Biochemist: The target is bacterial D-proline reductase (dithiol): MQIAKKAIPYTPNPKPLHEMNIMIVSTAGVHHKDQEPFNTDPTVGDASFRIIPGDVNSAELTVTHAAPKEHYNTDAPKEDINCVFPIDRLRELAADGEIKGLAEKHITMMGYSMRLKKINEETIPALVKEVVRSQADGVLLTAG

The starting antibody Fv has heavy (HC) and light (LC) chains, each numbered sequentially: VH: QVQLQESGPGLVKPSQTLSLTCSFSGFSIDVIGIKVGWIRQPSGKGLEWLAYINDNDQKRYNPSLKSRLTISKDTSKNQVSLKITSVTAADTAVYFCARADDSGETYWGQGTLVTVSS VL: DIQMTQSTSSLSASVGDRVTITCRASQRVYSLLAWYQQKPGKAVKLLIYYASTLQSGVPSRFSGSGSGTDYTLTISSLQQEDFATYFCQQMFKPPRTFGQGTKLEIK

Predicted complex (target, then binder):
């Protein structure tokens, strides 16, 4: 495992995996069907994120197209969100005792934006604030 | 310091359009995840959510008033405006503007009273 | 629309009492629920957001709990300044509806 060793602070007594609550952070454009879709204009994209409830029914999740239909096919994630947002797989791991559980919330964004400065100066700090507030023990990063 | 302040006409006659402005400081409406919206409270009664607008210019309205409401923003002035058309006495209320983020943390103005009377 | 019901419109209590105020949503709101305090003639004050997160500057005697459709605001030891009306609001789905309010009065 090579998680940018110089960016990860040392924790003297880290929790074992079976004692961790895990948060998902995804860039695959996932959102609840009742949440605002991401901006699909390819000249702008979307630098925002959504908070997904930890107890959400995965069948109520969908994806917003990151590009026009002819460039990005979202049929597989719309049929099984777990291919880009593995919440049910984590639920299975929790049921098997491999992890303690899932975090109370998860974070999703669309991995396409022309606003890189806004991503770095606004989106990432706000996302970090939500991760800290969640008190999750670990983060699973997924991409589309 | 996040601050919001409502301004409005005080008195509006029935059938006219009520226009409200929320002026705010300490944040920009273009900050990721920020919504600015309106809530009203008739005297001695509960709170009724009206509308919000977000950083992507997406707008949501209370369906019970849907065709009468228009929300807009002016990012350069740090303002969000609400219009309510064809007002009646039922629109008499204190009107609040509020900022919210995706976690549900909110900041509110003091409110402004609008009376609809002949 | 999600209806928010505060079944008790008025509560009487004494200083020092533990008070609970309940809020029920007509469907799941996934902990996207806020609690507010409002005193007569005063602005609305946020106490709790995301069901259980205490807003900065709010005394620790306030706490929130619940999940799914059932949420609770608790004041562990009531103080004189806590006599006010309390509202819940769901923040999950527009319209972002409020409960009717629970007025907390001096016994």
């Amino acid at each position: 495992m090579q998680i940018a060793k110089k960016a990860i602070p040392y924790t003297p007594n880290p929790k074992p995996l079976h004692e961790m609550n895990i948060m998902i952070v995804s860039t695959a454009g996932v959102h609840h069907k009742d949440q605002e879709p991401f901006n699909t204009d390819p000249t702008v994209g979307d630098a925002s994120f959504r908070i997904i409830p930890g107890d959400v029914n995965s069948a109520e999740l969908t994806v917003t197209h990151a590009a026009p239909k002819e460039h990005y096919n979202t049929d597989a994630p719309k049929e099984d969100i777990n291919c880009v947002f593995p919440i049910d797989r984590l639920r299975e791991l929790a049921a098997d005792g491999e992890i303690k559980g899932l975090a109370e919330k998860h974070i999703t964004m669309m991995g396409y934006s022309m606003r890189l400065k806004k991503i770095n100066e606004e989106t990432i700090p706000a996302l970090v604030k939500e991760v800290v507030r969640s008190q999750a023990d670990g983060v699973l990063l997924t991409a589309g | 310091q996040v601050q919001l302040q409502e301004s409005g006409p005080g008195l509006v006659k029935p059938s006219q359009t009520l226009s409200l402005t929320c002026s705010f400081s300490g944040f920009s409406i273009d900050v990721i995840g920020i919504k600015v919206g309106w809530i009203r409270q008739p005297s001695g009664k509960g709170l009724e959510w009206l509308a919000y607008i977000n950083d992507n210019d997406q707008k949501r309205y209370n369906p019970s008033l849907k065709s009468r409401l228009t929300i807009s923003k002016d990012t350069s002035k740090n303002q969000v405006s609400l219009k309510i058309t064809s007002v009646t006495a039922a629109d008499t209320a204190v009107y609040f503007c509020a900022r919210a983020d995706d976690s549900g943390e909110t900041y509110w103005g003091q409110g402004t009273l609008v009376t609809v009377s002949s | 629309d999600i209806q928010m019901t505060q079944s008790t419109s008025s509560l009487s209590a004494s200083v020092g009492d533990r008070v609970t105020i309940t809020c029920r949503a007509s469907q799941r709101v996934y902990s996207l629920l806020a609690w507010y305090q409002q005193k007569p003639g005063k602005a609305v004050k946020l106490l709790i957001y995301y069901a259980s997160t205490l807003q900065s500057g709010v005394p620790s005697r306030f706490s929130g709990s619940g999940s799914g459709t059932d949420y609770t605001l608790t004041i562990s030891s009531l103080q004189q300044e806590d006599f006010a009306t309390y509202f819940c609001q769901q923040m999950f789905k527009p319209p972002r509806t409020f409960g009717q309010g629970t007025k907390l009065e001096i016994k």

Structural biologist: Structures and binding changes alike are computed, not measured, with each outcome reflecting how a structure prediction model scores that variant's interface.

Biochemist: What happens with HC Tyr52 to Ile and HC Gln58 to Ile?

Structural biologist: The variant ranks worse than the start. These CDR-H2 side chains originally hydrogen-bond to target Glu36 and the Pro37 backbone, respectively. Isoleucine cannot do that, though the new pose is too uncertain to interpret.

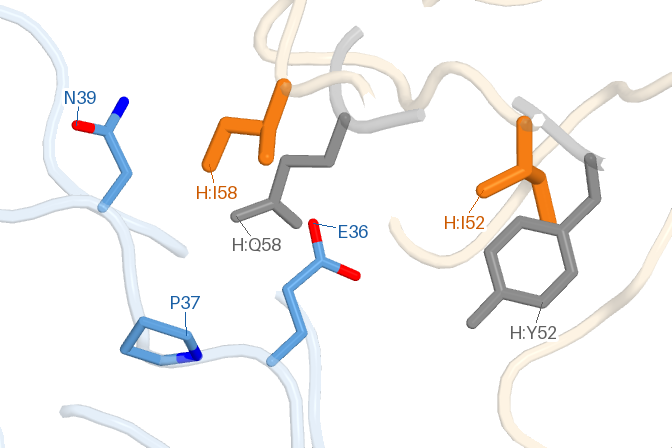
HC Tyr52 to Ile and Gln58 to Ile, with old side chains gray, new ones orange, and target Glu36, Pro37 and Asn39 blue. Each close-up shows one of several predicted models, with close polar atoms joined by dashes; only those that persist from model to model count as bonds in the text.

Biochemist: And LC Tyr30 to Trp with LC Phe92 to Gln?

Structural biologist: This is a poorer predicted binder than the start. The tyrosine lies against target Pro53, Asp55 and Val56 and hydrogen-bonds to Glu60, while the phenylalanine meets target His32. Neither replacement can be placed reliably.

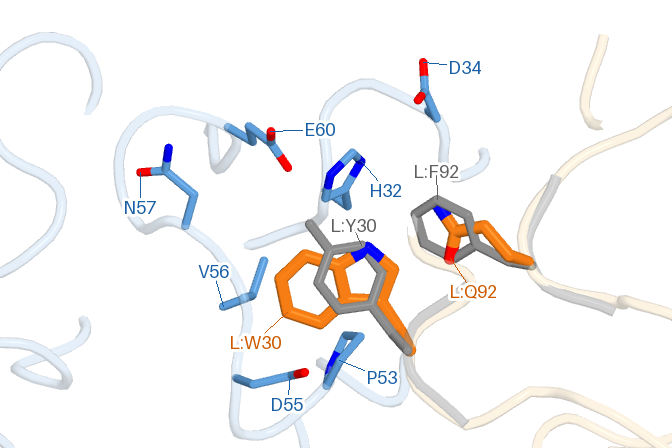
LC Tyr30 to Trp and Phe92 to Gln, overlaid on the earlier pose near target His32, Pro53 and Glu60.

Biochemist: What about HC Ile32 to Ala with LC Phe92 to Leu?

Structural biologist: The pair ranks far better and becomes the running best. In CDR-H1, alanine still touches target Ala47 and Lys118, and its backbone gains a hydrogen bond to Glu122. The CDR-L3 leucine trades target His32 for Asp34 and Gln35, and HC Asp55 gains a salt bridge to target Lys118. Smaller side chains may let the loops settle, but neither mutation is isolated.

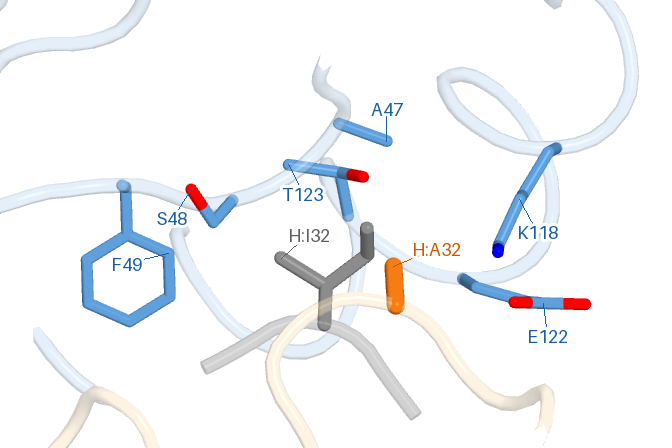
HC Ile32 to Ala beside target Ala47, Lys118 and Glu122.

Biochemist: From there, HC Tyr52 to His and HC Asp102 to Trp?

Structural biologist: The calculation disfavors them. Histidine preserves the hydrogen bond to target Glu36. In CDR-H3, tryptophan reaches target Ala126 and Glu130 but gives up aspartate's Ser48 contact and hydrogen bond to the Phe49 backbone, possibly a poor exchange.

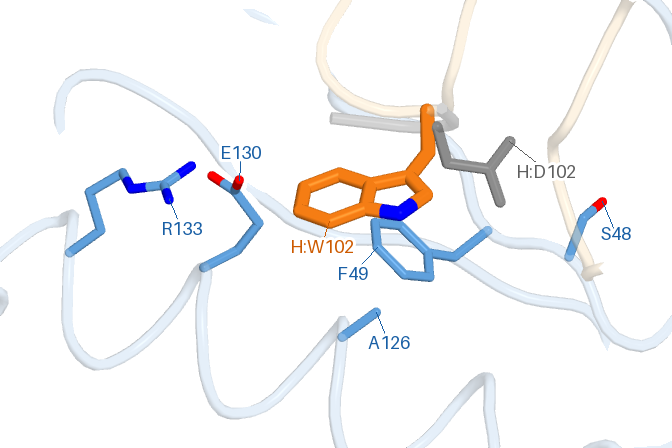
HC Asp102 to Trp near target Phe49, Ala126 and Glu130.

Biochemist: How do HC Asp55 to Ala and LC Tyr30 to Arg fare?

Structural biologist: They are predicted to weaken binding greatly. Arginine retains contact with target His32 and Pro53 and pairs with Glu60. Alanine forfeits the salt bridge to target Lys118, which may be the costlier change.

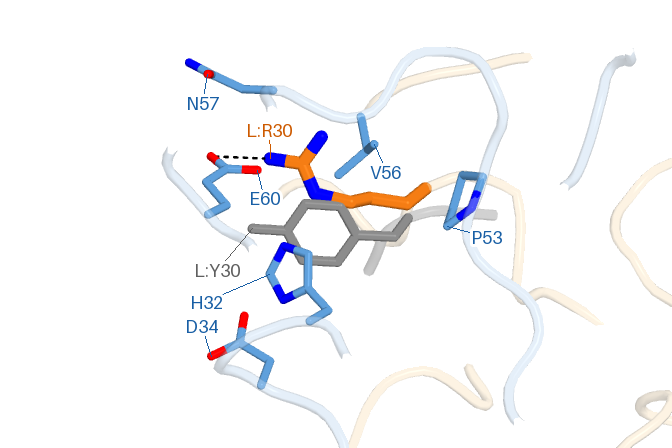
LC Tyr30 to Arg among target His32, Pro53 and Glu60.

Biochemist: What of HC Ser103 to Thr with LC Leu32 to Ile?

Structural biologist: The ranking is essentially unchanged, so the running best stands. Threonine touches target Phe49 where serine touches Glu130. Isoleucine only grazes target Gln35 and Ile51, adding little to leucine's marginal contact.

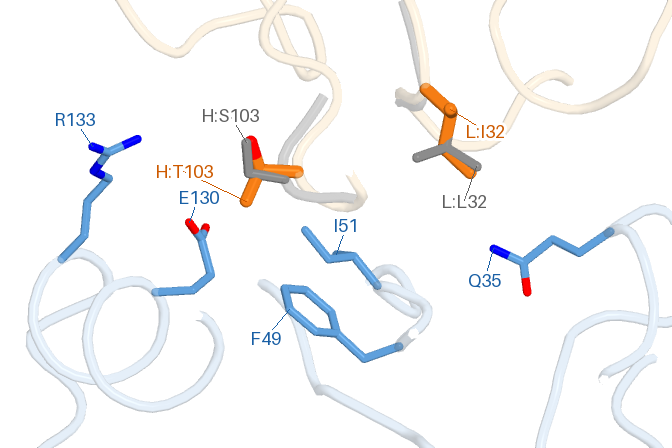
HC Ser103 to Thr and LC Leu32 to Ile, with target Gln35, Phe49, Ile51 and Glu130.

Biochemist: And HC Tyr52 to Ala with HC Glu105 to Phe?

Structural biologist: That variant is far inferior by the score. Tyrosine's hydrogen bond to target Glu36 and glutamate's salt bridge to target Arg133 vanish, and neither replacement makes lasting contact. Removing a negative charge near target Glu130 apparently fails to compensate.

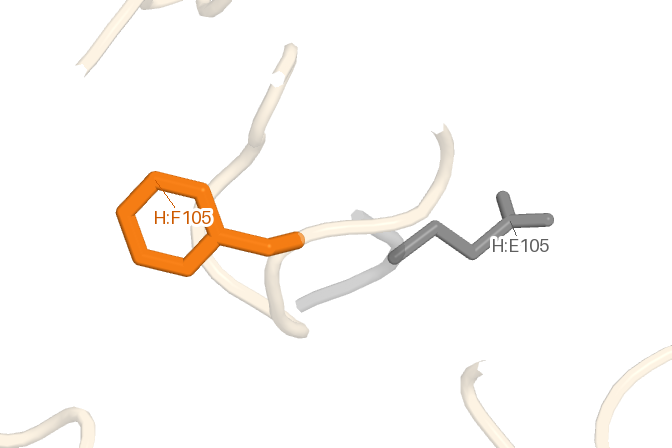
HC Glu105 to Phe, with the old binder overlaid on the new pose.

Biochemist: What comes of HC Ala32 to Tyr and HC Glu105 to Asp?

Structural biologist: They rank far worse. With no dependable pose, explanations are tentative: tyrosine may crowd alanine's spot against target Ala47 and Lys118, and the shorter aspartate may not reach target Arg133.

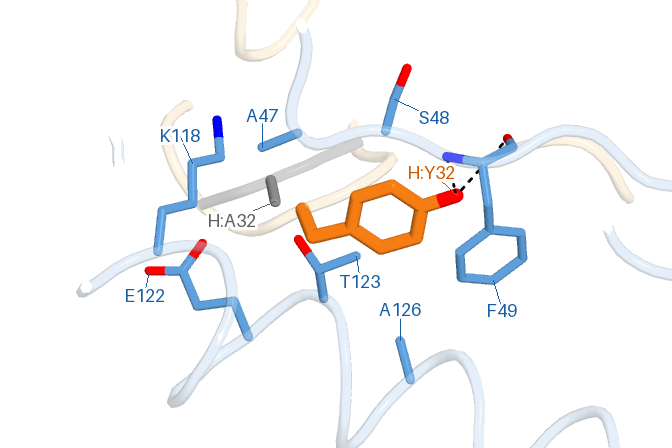
HC Ala32 to Tyr near target Ala47, Lys118 and Glu122.

Biochemist: How about HC Gln58 to His and LC Tyr49 to Glu?

Structural biologist: This step is strongly disfavored by the calculation. Histidine engages target Glu36 instead of Asn39, while the framework glutamate loses tyrosine's hydrogen bond to target Arg133 without forming a salt bridge. HC Asp102 also leaves target Ser48 and Phe49, suggesting a wider disturbance.

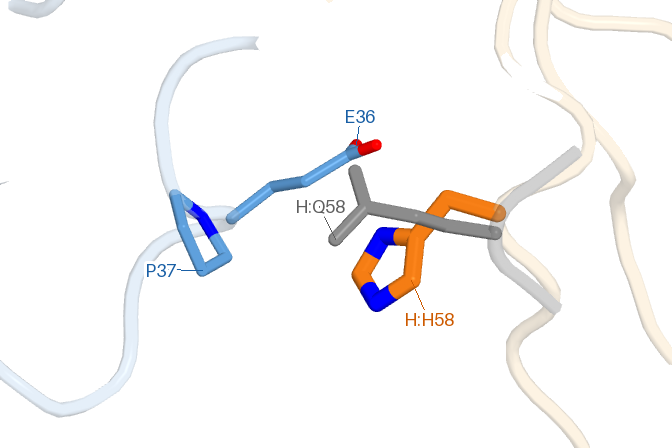
HC Gln58 to His near target Glu36 and Pro37, with the old binder overlaid on the new pose.

Biochemist: And HC Asp55 to Lys with HC Asn56 to His?

Structural biologist: The result is a much poorer predicted binder. Lysine reverses the charge facing target Lys118, plausibly causing repulsion. Histidine replaces an asparagine that touches target Val44 and hydrogen-bonds to the Gly45 backbone. The new contacts remain uncertain.

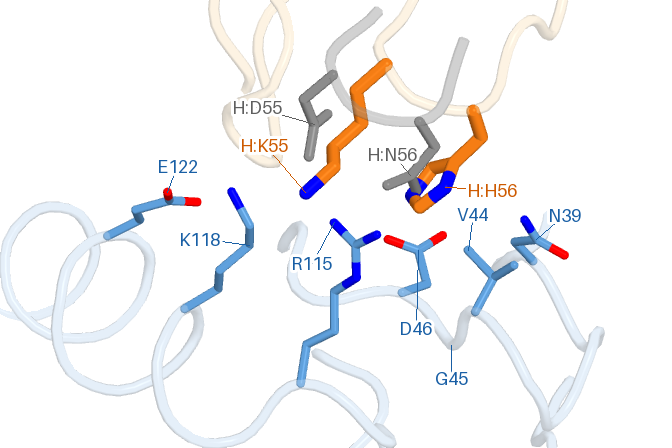
HC Asp55 to Lys and Asn56 to His near target Val44, Gly45 and Lys118.

Biochemist: What do HC Asp102 to Gly and LC Ser52 to Asp do?

Structural biologist: They are predicted to weaken binding sharply. No trustworthy pose emerges, but glycine removes the side chain lying against target Ser48 and Phe49 and may loosen CDR-H3. The CDR-L2 serine has no stable contact to lose.

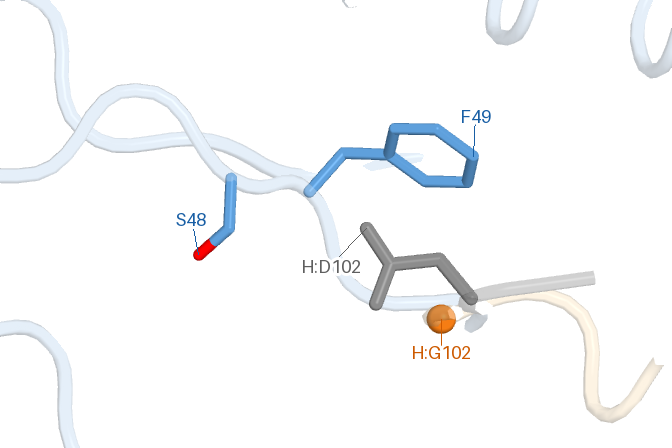
HC Asp102 to Gly beside target Ser48 and Phe49.

Biochemist: And HC Asp102 to Thr with LC Tyr49 to Lys?

Structural biologist: By the score, that is far inferior. Threonine touches target Phe49 but lacks the hydrogen bond to its backbone. Lysine puts a positive charge beside target Arg133 in place of a hydrogen bond. Either could hurt.

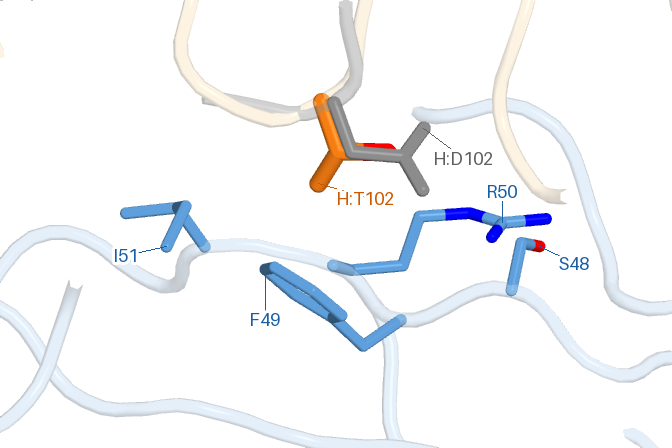
HC Asp102 to Thr near target Ser48, Phe49 and Ile51.

Biochemist: What about LC Gln27 to Arg and LC Leu32 to Tyr?

Structural biologist: They rank about level with the running best and are not kept. In CDR-L1, arginine turns a hydrogen bond with target Asp34 into a salt bridge, and tyrosine adds packing and hydrogen bonds at target Gln35 and Ile51. These gains do not explain the flat outcome.

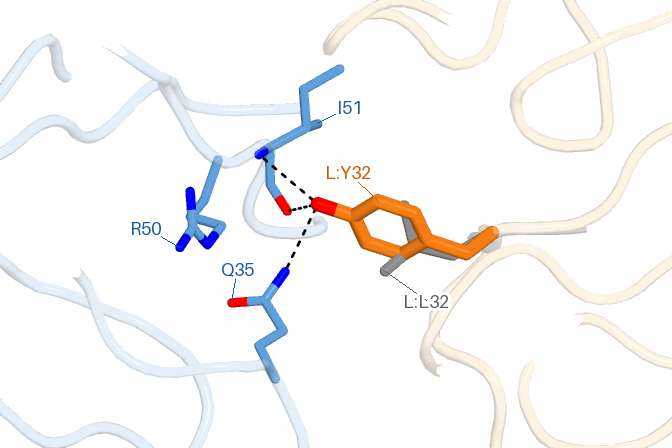
LC Leu32 to Tyr beside target Gln35, Arg50 and Ile51.

Biochemist: How do HC Val31 to Thr and LC Leu32 to Phe compare?

Structural biologist: The calculation favors them, and both carry forward. Threonine, like valine, only brushes target Lys118 and Glu122. Phenylalanine rests against target Gln35 and Ile51, a surface leucine scarcely reaches. A ring without tyrosine's hydroxyl may be easier to bury there, although the partner mutations differ too.

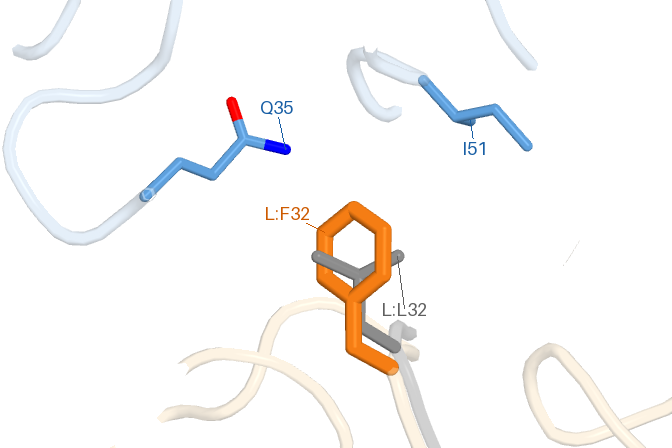
LC Leu32 to Phe beside target Gln35 and Ile51.

Biochemist: And HC Ser103 to Tyr with LC Tyr30 to Phe?

Structural biologist: They rank far worse than the new running best. The HC tyrosine touches target Glu130, as serine does. Phenylalanine stays against target His32 and Pro53 but loses the His32 hydrogen bond, so the missing hydroxyl may matter, as may the added CDR-H3 bulk.

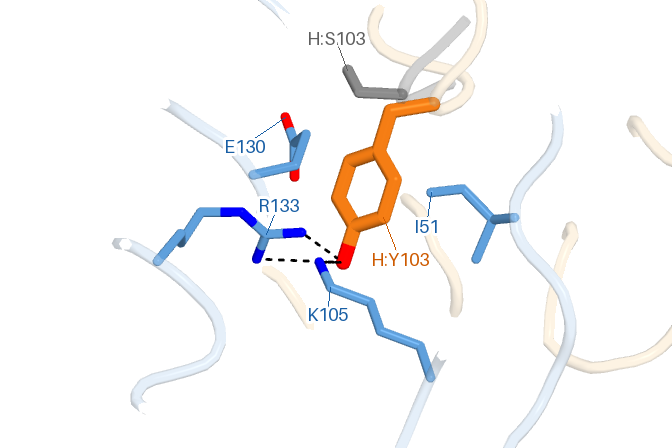
HC Ser103 to Tyr near target Lys105, Glu130 and Arg133.

Biochemist: What happens with HC Arg60 to Tyr and LC Pro94 to Ile?

Structural biologist: This is a better predicted binder and becomes the running best. Both positions still contact target Glu36, although arginine's salt bridge goes. Elsewhere, LC Gln27 gains a hydrogen bond to target Asp34 and LC Arg28 a salt bridge to target Asp55, while hydrogen bonds from HC Asn56, LC Tyr30 and LC Tyr49 are lost. The benefit may come from the interface resettling.

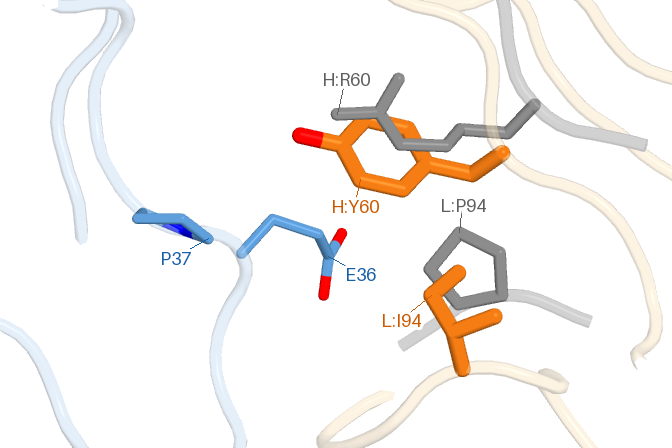
HC Arg60 to Tyr and LC Pro94 to Ile beside target Glu36 and Pro37.

Biochemist: Which design is best overall?

Structural biologist: That one, which ranks far better than the start and has a confidently predicted interface: VH: QVQLQESGPGLVKPSQTLSLTCSFSGFSIDTAGIKVGWIRQPSGKGLEWLAYINDNDQKYYNPSLKSRLTISKDTSKNQVSLKITSVTAADTAVYFCARADDSGETYWGQGTLVTVSS VL: DIQMTQSTSSLSASVGDRVTITCRASQRVYSFLAWYQQKPGKAVKLLIYYASTLQSGVPSRFSGSGSGTDYTLTISSLQQEDFATYFCQQMLKIPRTFGQGTKLEIK

It carries HC Val31 to Thr, Ile32 to Ala and Arg60 to Tyr, plus LC Leu32 to Phe, Phe92 to Leu and Pro94 to Ile.

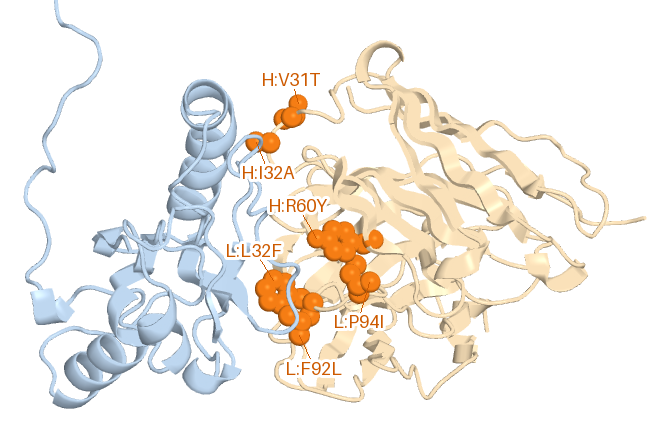
The final complex, with the target pale blue, the binder pale orange and side chains differing from the start as orange spheres.

Biochemist: So what does this target want from a binder?

Structural biologist: Mutations come in pairs, so individual preferences are inferred. The predictions favor a small residue at HC position 32 against target Ala47 and Lys118, an acidic HC Asp55 facing that lysine, and HC Asp102 bonding to the target's Phe49 backbone. Around target Glu36, they favor a hydrogen bond from HC Tyr52, packing from HC Tyr60 and LC Ile94, and a countercharge from LC Arg96.

They also favor LC Tyr30, whose ring meets target Pro53 and whose hydroxyl suits Glu60, LC Phe32 over target Ile51, and LC Leu92 beside target His32. Basic LC Arg28 and Lys93 complement target Asp55 and Asp34. The calculations argue against bulk at HC position 32, replacing HC Tyr52, Asp55 or Asp102, replacing LC Tyr30, and putting either charge at LC position 49.